The target was a DUF1902 domain-containing protein from the Terrabacteria group.

Target sequence: MIKLRIIYNYEKKRWELYHQDVEIEIASNHNIYELIMTADLIAKLIKPAQVVFIPQSLPKEIVINEYV

Starting minibinder: MERLRRRARRLLREVQEEARRVARRLAAENGNPNPDDYDDSYYQQLLGIAAAFFMILEMIEQGASEEEAEEKIEDAEQEFQKVLERLRQQ

In silico complex, binder last:
């Protein structure tokens, strides 16, 4: 199952979307809700996939949406 | 499978070209700013569709069936056409 990860970039002060463990940014947005909408579009197209959020304070992923 | 791979590559190039056209328009409107800072919905949708085509091509290289690959290509192309239609209506 493919994971699309949303992570906050504190240096650039924006949300960033990454494909699994690839360090290459797919997209970014200062508004997390716009970035989630973009991530949902991708996840629907490449299903099965999940959109996840990774908080810096916890070593765990929070699943926002899943498409199968 | 080679026909599906060529189709996906062509569509990826078309999406990337359209994204570049939108980015040039946004840069002109904003007086040469970095397009990566744009919150433009259509620009973001084009980037997402490009990412989807790239991932479909990776699935093909990893042995996805022709049926699965064709379905995903068709779905991504439909989303691209929706964005193109919305851009023409501007």
């Amino acid at each position: 199952m493919i994971k699309l990860r949303i992570i906050y970039n504190y240096e650039k002060k924006r949300w960033e979307l990454y494909h699994q463990d690839v360090e290459i940014e797919i997209a970014s947005n200062h508004n997390i809700y716009e970035l989630i909408m973009t991530a949902d579009l991708i996840a629907k197209l490449i299903k099965p996939a999940q959109v996840v959020f990774i908080p810096q304070s916890l070593p765990k992923e929070i699943v926002i949406n899943e498409y199968v | 499978m080679e026909r599906l791979r060529r189709r996906a590559r062509r569509l990826l190039r078309e999406v990337q070209e359209e994204a570049r056209r939108v980015a040039r328009r946004l840069a002109a409107e904003n007086g040469n700013p970095n397009p990566d800072d744009y919150d433009d919905s259509y620009y973001q949708q084009l980037l997402g569709i490009a990412a989807a085509f790239f991932m479909i091509l990776e699935m093909i290289e990893q042995g996805a069936s022709e049926e699965e690959a064709e379905e995903k290509i068709e779905d991504a192309e439909q989303e691209f056409q929706k964005v193109l239609e919305r851009l023409r209506q501007q």

All structures and binding outcomes described here were computed, not measured.

The first mutant combined the binder swaps Asp36→Phe, Leu47→Pro and Lys72→Glu. Asp36, in a loop, had grazed target Arg14 and Ser28; Leu47, in helix 2, had grazed target Ile26; and Lys72, in helix 3, had hydrogen-bonded to the backbone of target Lys47. The predicted hold on the target was looser. No reliable pose emerged; proline may have disrupted the helix, but the swaps' effects could not be separated.

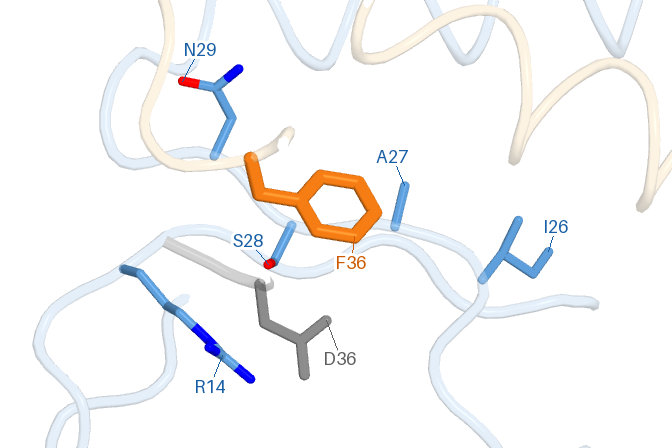
Asp36→Phe overlaid on the earlier pose near target Arg14 and Ser28, with the old side chain gray, the new orange and target residues blue. Here and below, any dashes link polar atoms that lie close in one sampled model; the description keeps to bonds found in a majority of the models.

Lys72→Leu alone replaced the amine that bonded to the target's Lys47 backbone. Predicted affinity went down. The binder could not be placed with confidence, perhaps because a leucine side chain cannot donate a hydrogen bond.

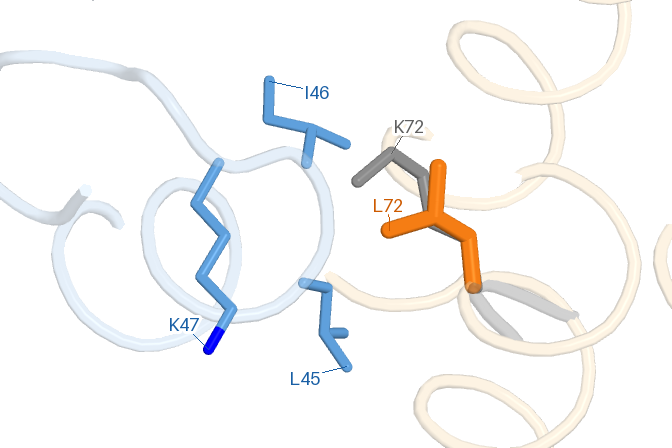
Lys72→Leu overlaid on the earlier pose near target Leu45, Ile46 and Lys47.

Glu58→Tyr changed a helix 2 residue that only brushed target His19. The computed result was a gain in binding, and this mutant became the running best. Tyr58 lay against target His19, Asp21 and Val22, suggesting that a neutral ring suited this patch better than a carboxylate near Asp21. Elsewhere, binder Ala51 and Lys72 met target Ile42 and Ile46, respectively, and binder Gln44 moved its hydrogen bond from the target's Ser28 backbone to Thr38.

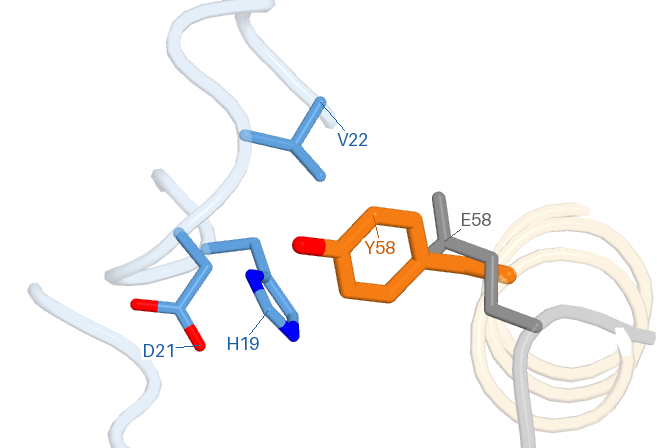
Glu58→Tyr beside target His19, Asp21 and Val22.

Gln44→Ile, in helix 2, replaced the residue that now bonded to target Thr38 and rested against Glu34. Judged against the running best, it conferred greatly diminished predicted binding. No dependable pose was found; the loss of glutamine's hydrogen bond or isoleucine's branching near the backbone may have mattered in these surroundings.

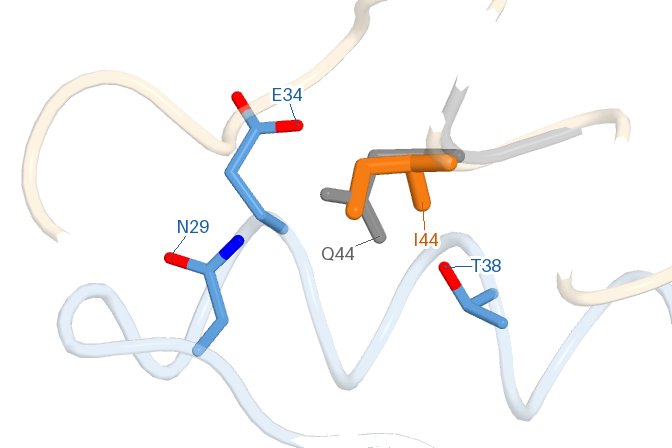
Gln44→Ile overlaid on the earlier pose near target Asn29, Glu34 and Thr38.

Asp37→Arg, Gln44→Met and Met59→Gln came together. Loop residue Asp37 had hydrogen-bonded to target His30 and Gln44 to target Thr38, while Met59, in helix 2, had skimmed target Ile2 and Ile46. The modelled hold was tighter, and all three swaps were kept. Arg37 leaned on target His30, Met44 lightly touched a patch including target Asn29 and Thr38, and Gln59 remained peripheral. These contacts did not explain the gain, especially as binder Asp39 now sat near the like-charged target Glu34.

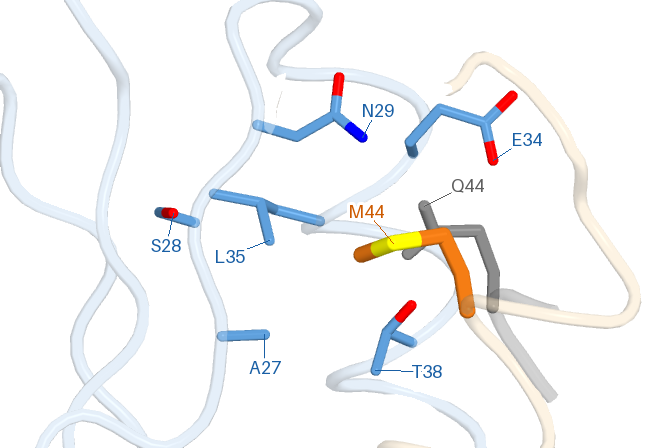
Gln44→Met beside target Ser28, Asn29, Glu34 and Thr38.

The next mutant carried Phe54→Trp, Gln59→His and Glu79→Met. In helix 2, Phe54 had brushed target Val22, and Gln59 target Ile2 and Ile46; in helix 3, Glu79 had lain against target Leu41 and Leu45. Predicted affinity went down sharply. Larger rings might have crowded the interface, but no trustworthy pose was available to check this.

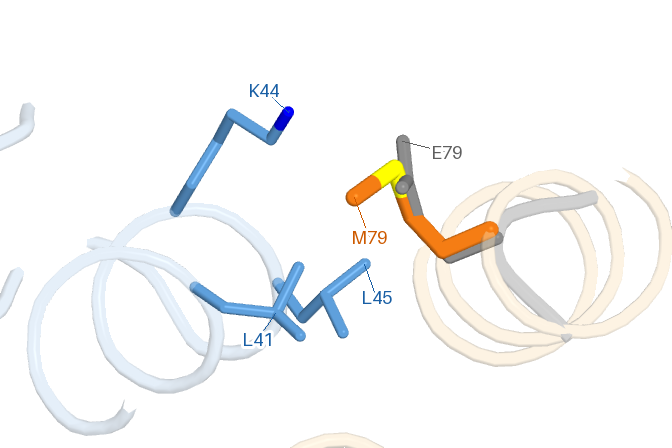
Glu79→Met overlaid on the earlier pose near target Leu41, Lys44 and Leu45.

Asp36→Asn, Asp39→Leu, Asp40→Val and Met44→Ile altered the loop and helix 2. Asp36 had formed a salt bridge with target Arg14, touched Ser28 and used its backbone to bond to His30. Asp39 and Asp40 had sat near target Glu34, and Met44 had made only glancing contacts. The result was a large predicted loss of binding. The complex could not be modelled confidently; neutral asparagine could not have kept the salt bridge, though any of the swaps might have contributed.

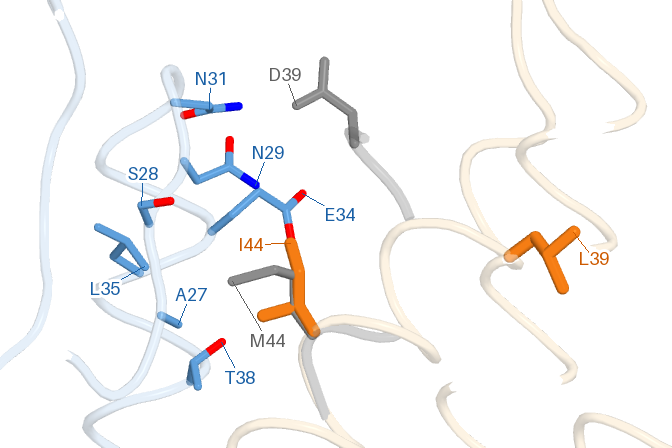
Met44→Ile and Asp39→Leu overlaid on the earlier pose near target Asn29, Glu34 and Thr38.

Met55→Leu changed a helix 2 residue nestled among target Leu4, His19, Ile26, Ile42 and Ile46. It conferred improved predicted binding and joined the running best. Leu55 retained target His19 and Ile46, while binder Met44 settled against target Asn29 and Thr38, and binder Tyr58 against target His19. The shorter, still hydrophobic side chain may have let the helix seat better as a whole.

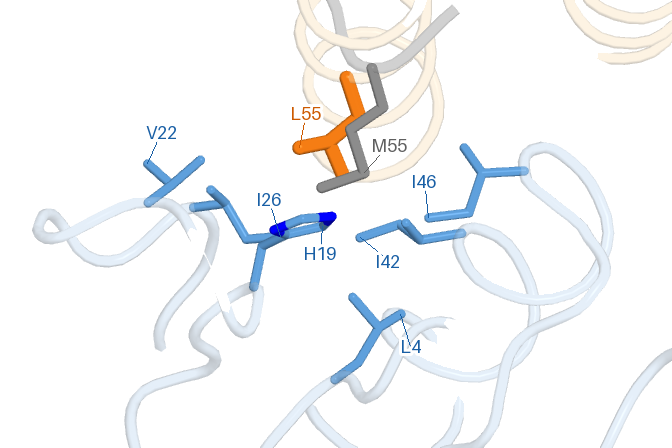
Met55→Leu among target Leu4, His19, Ile26, Ile42 and Ile46.

Met44→Ile, on its own, replaced the flexible chain lying on target Asn29 and Thr38. The computed hold was far looser. Ile44 met target Glu34 and Thr38, and binder Tyr58 reached target Val22, but the binder's Asp36 and Arg37 lost their links to target Arg14 and His30. The branched residue possibly shifted the loop away without providing enough in return.

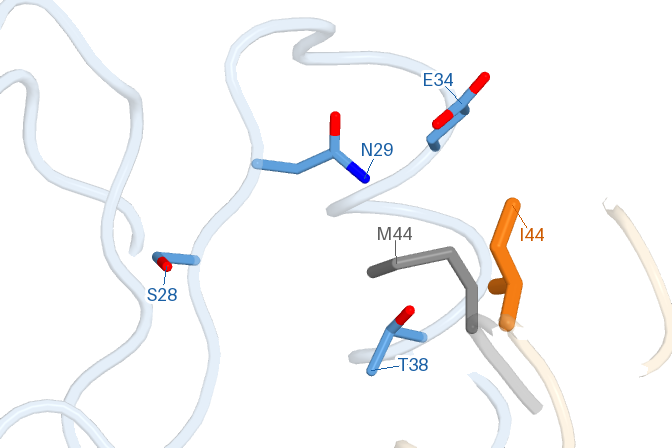
Met44→Ile beside target Asn29, Glu34 and Thr38.

Glu79→Gly removed the side chain covering target Leu41 and Leu45. Expected affinity fell steeply. No convincing pose remained; glycine probably both sacrificed that packing and made helix 3 less stable.

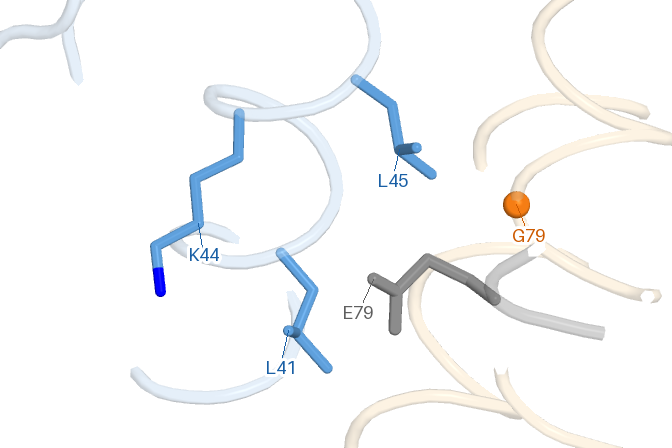
Glu79→Gly overlaid on the earlier pose near target Leu41, Lys44 and Leu45.

Met44→Leu put another branched residue where methionine touched target Asn29 and Thr38. The result was a predicted loss of binding relative to the running best. Leu44 rested on target Glu34 instead, while binder Asp36 and Ala51 gained contact with target Ser28 and Ile26, respectively. Methionine's unbranched reach seemed to matter more here than hydrophobicity alone.

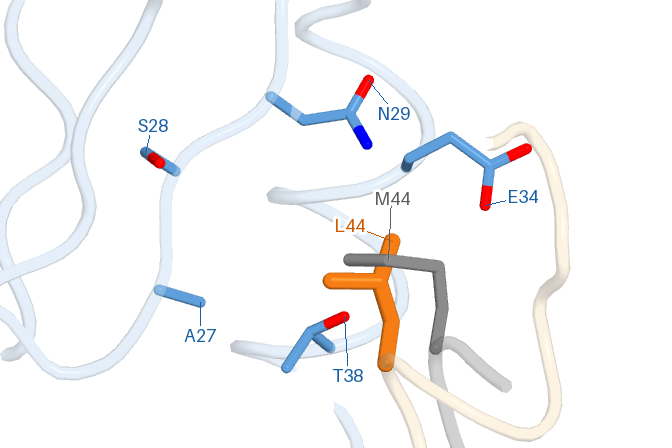
Met44→Leu beside target Asn29, Glu34 and Thr38.

Asp36→Glu lengthened the loop residue that paired with target Arg14 and bonded through its backbone to target His30. It conferred essentially no change in predicted binding and was not kept. Both interactions survived, although binder Tyr38 lost a backbone hydrogen bond to target Asn29. The site apparently accepted either length of acid.

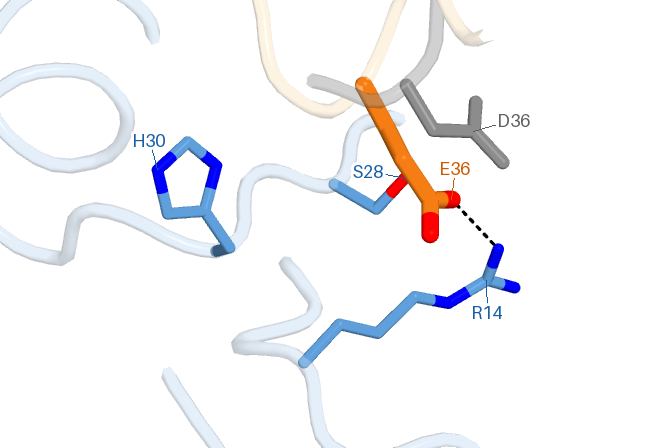
Asp36→Glu beside target Arg14, Ser28 and His30.

Glu79→Arg reversed the charge of the residue against target Leu41 and Leu45. The predicted hold was much looser. The binder's placement was uncertain, but repulsion from nearby target Lys44 was a plausible cause.

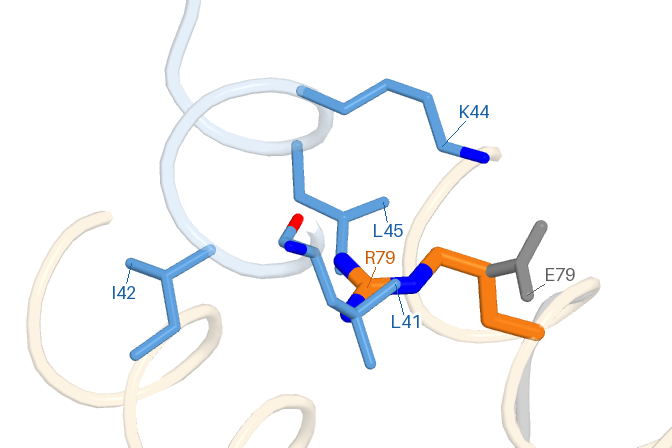
Glu79→Arg overlaid on the earlier pose near target Leu41, Lys44 and Leu45.

Another mutant combined Asp36→Asn, Asp39→Leu, Phe54→Gly and Lys72→Met. Asp36 had engaged target Arg14 and His30, Asp39 target Glu34, Phe54 target Val22, and Lys72 target Ile46 and the Lys47 backbone. Computed affinity dropped greatly. There was no reliable pose, and with a salt bridge, an aromatic ring and a hydrogen-bond donor removed together, no single swap could be blamed.

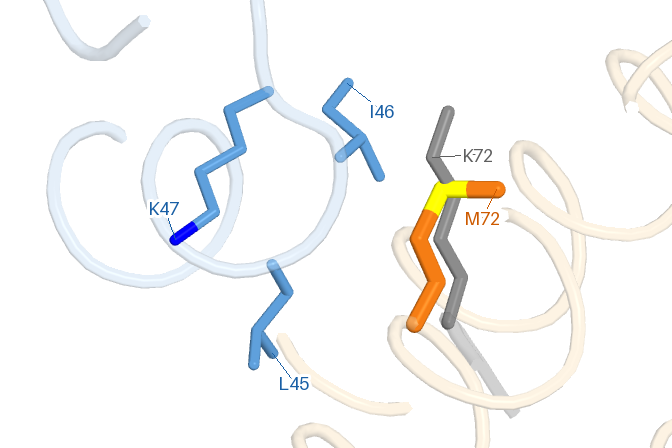
Lys72→Met beside target Leu45, Ile46 and Lys47.

Leu55→Arg, Tyr58→Leu and Glu79→Leu followed. Leu55 had contacted target His19 and Ile46, Tyr58 target His19 and Asp21, and Glu79 target Leu41 and Leu45. The modelled result was a large loss of binding. No clear arrangement emerged; placing arginine's charge in a largely hydrophobic site was one likely cost, though it was not tested alone.

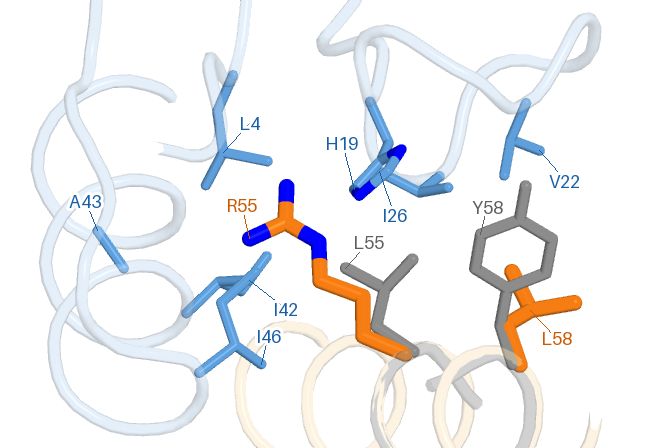
Leu55→Arg and Tyr58→Leu overlaid on the earlier pose near target His19, Val22 and Ile46.

Asp40→His, Ser41→Ile, Met44→Ile and Gln59→Met all fell in helix 2. Asp40 had lacked a steady partner, Ser41 had grazed target Glu34, Met44 had lain on target Asn29 and Thr38, and Gln59 had skimmed target Ile2 and Ile46. Judged against the running best, the set conferred improved predicted binding and was kept.

His40 hydrogen-bonded to target Glu34, while Ile44 pressed against target Glu34 and Thr38, its backbone bonding to the latter. Ile41 and Met59 only brushed target Met37 and Ile2, respectively. Binder Ile49 reached target Leu41, and Tyr58 gained target Val22 and a hydrogen bond to the Asp21 backbone. The loop again lost its links to target Arg14 and His30, as with Met44→Ile alone, but the accompanying swaps apparently more than compensated.

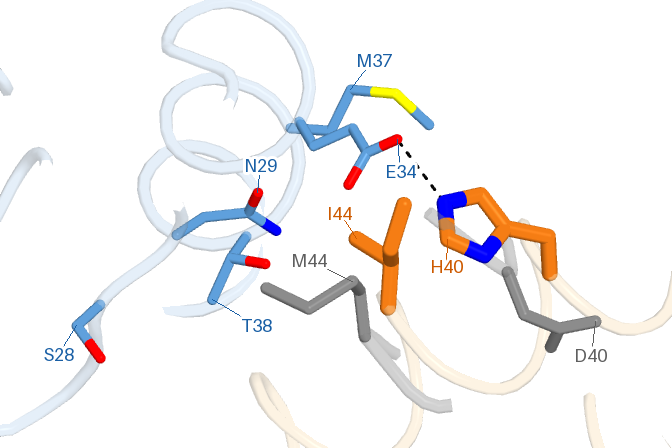
Met44→Ile and Asp40→His beside target Glu34, Met37 and Thr38.

This last mutant was the best overall, with far better predicted binding than the start and a confidently modelled interface. Its net swaps were Asp37→Arg, Asp40→His, Ser41→Ile, Gln44→Ile, Met55→Leu and Glu58→Tyr, position 59 having returned to methionine.

Final sequence: MERLRRRARRLLREVQEEARRVARRLAAENGNPNPDRYDHIYYIQLLGIAAAFFLILYMIEQGASEEEAEEKIEDAEQEFQKVLERLRQQ

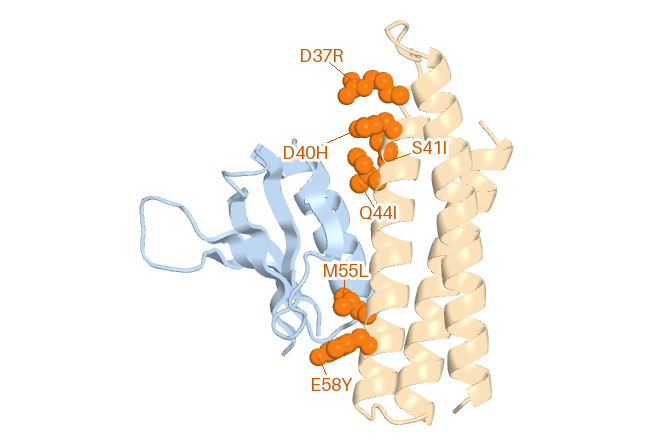
The whole final complex, with the target pale blue, the binder pale orange and side chains that differ from the start as orange spheres.

The predictions favored a binder that covered the target's hydrophobic Ile26, Leu41, Ile42, Leu45 and Ile46 with a largely nonpolar face of helix 2, including Ile49, Ala51, Ala52, Phe54 and Leu55. Single swaps supported a compact hydrophobic leucine at binder position 55 and an aromatic tyrosine at 58, beside target Asp21 and Val22. In helix 3, they favored keeping Lys72 as a hydrogen-bond donor to the target's Lys47 backbone, and Glu79 against target Leu41.

Binder position 44 depended on context: methionine was preferred to isoleucine or leucine when swapped alone, and isoleucine was favored only together with His40, Ile41 and Met59. The predictions argued against a lone branched swap there, leucine at 72, and glycine or arginine at 79. Proline or glycine in helix 2 and a charge at 55 also appeared best avoided, though that evidence came only from combined swaps.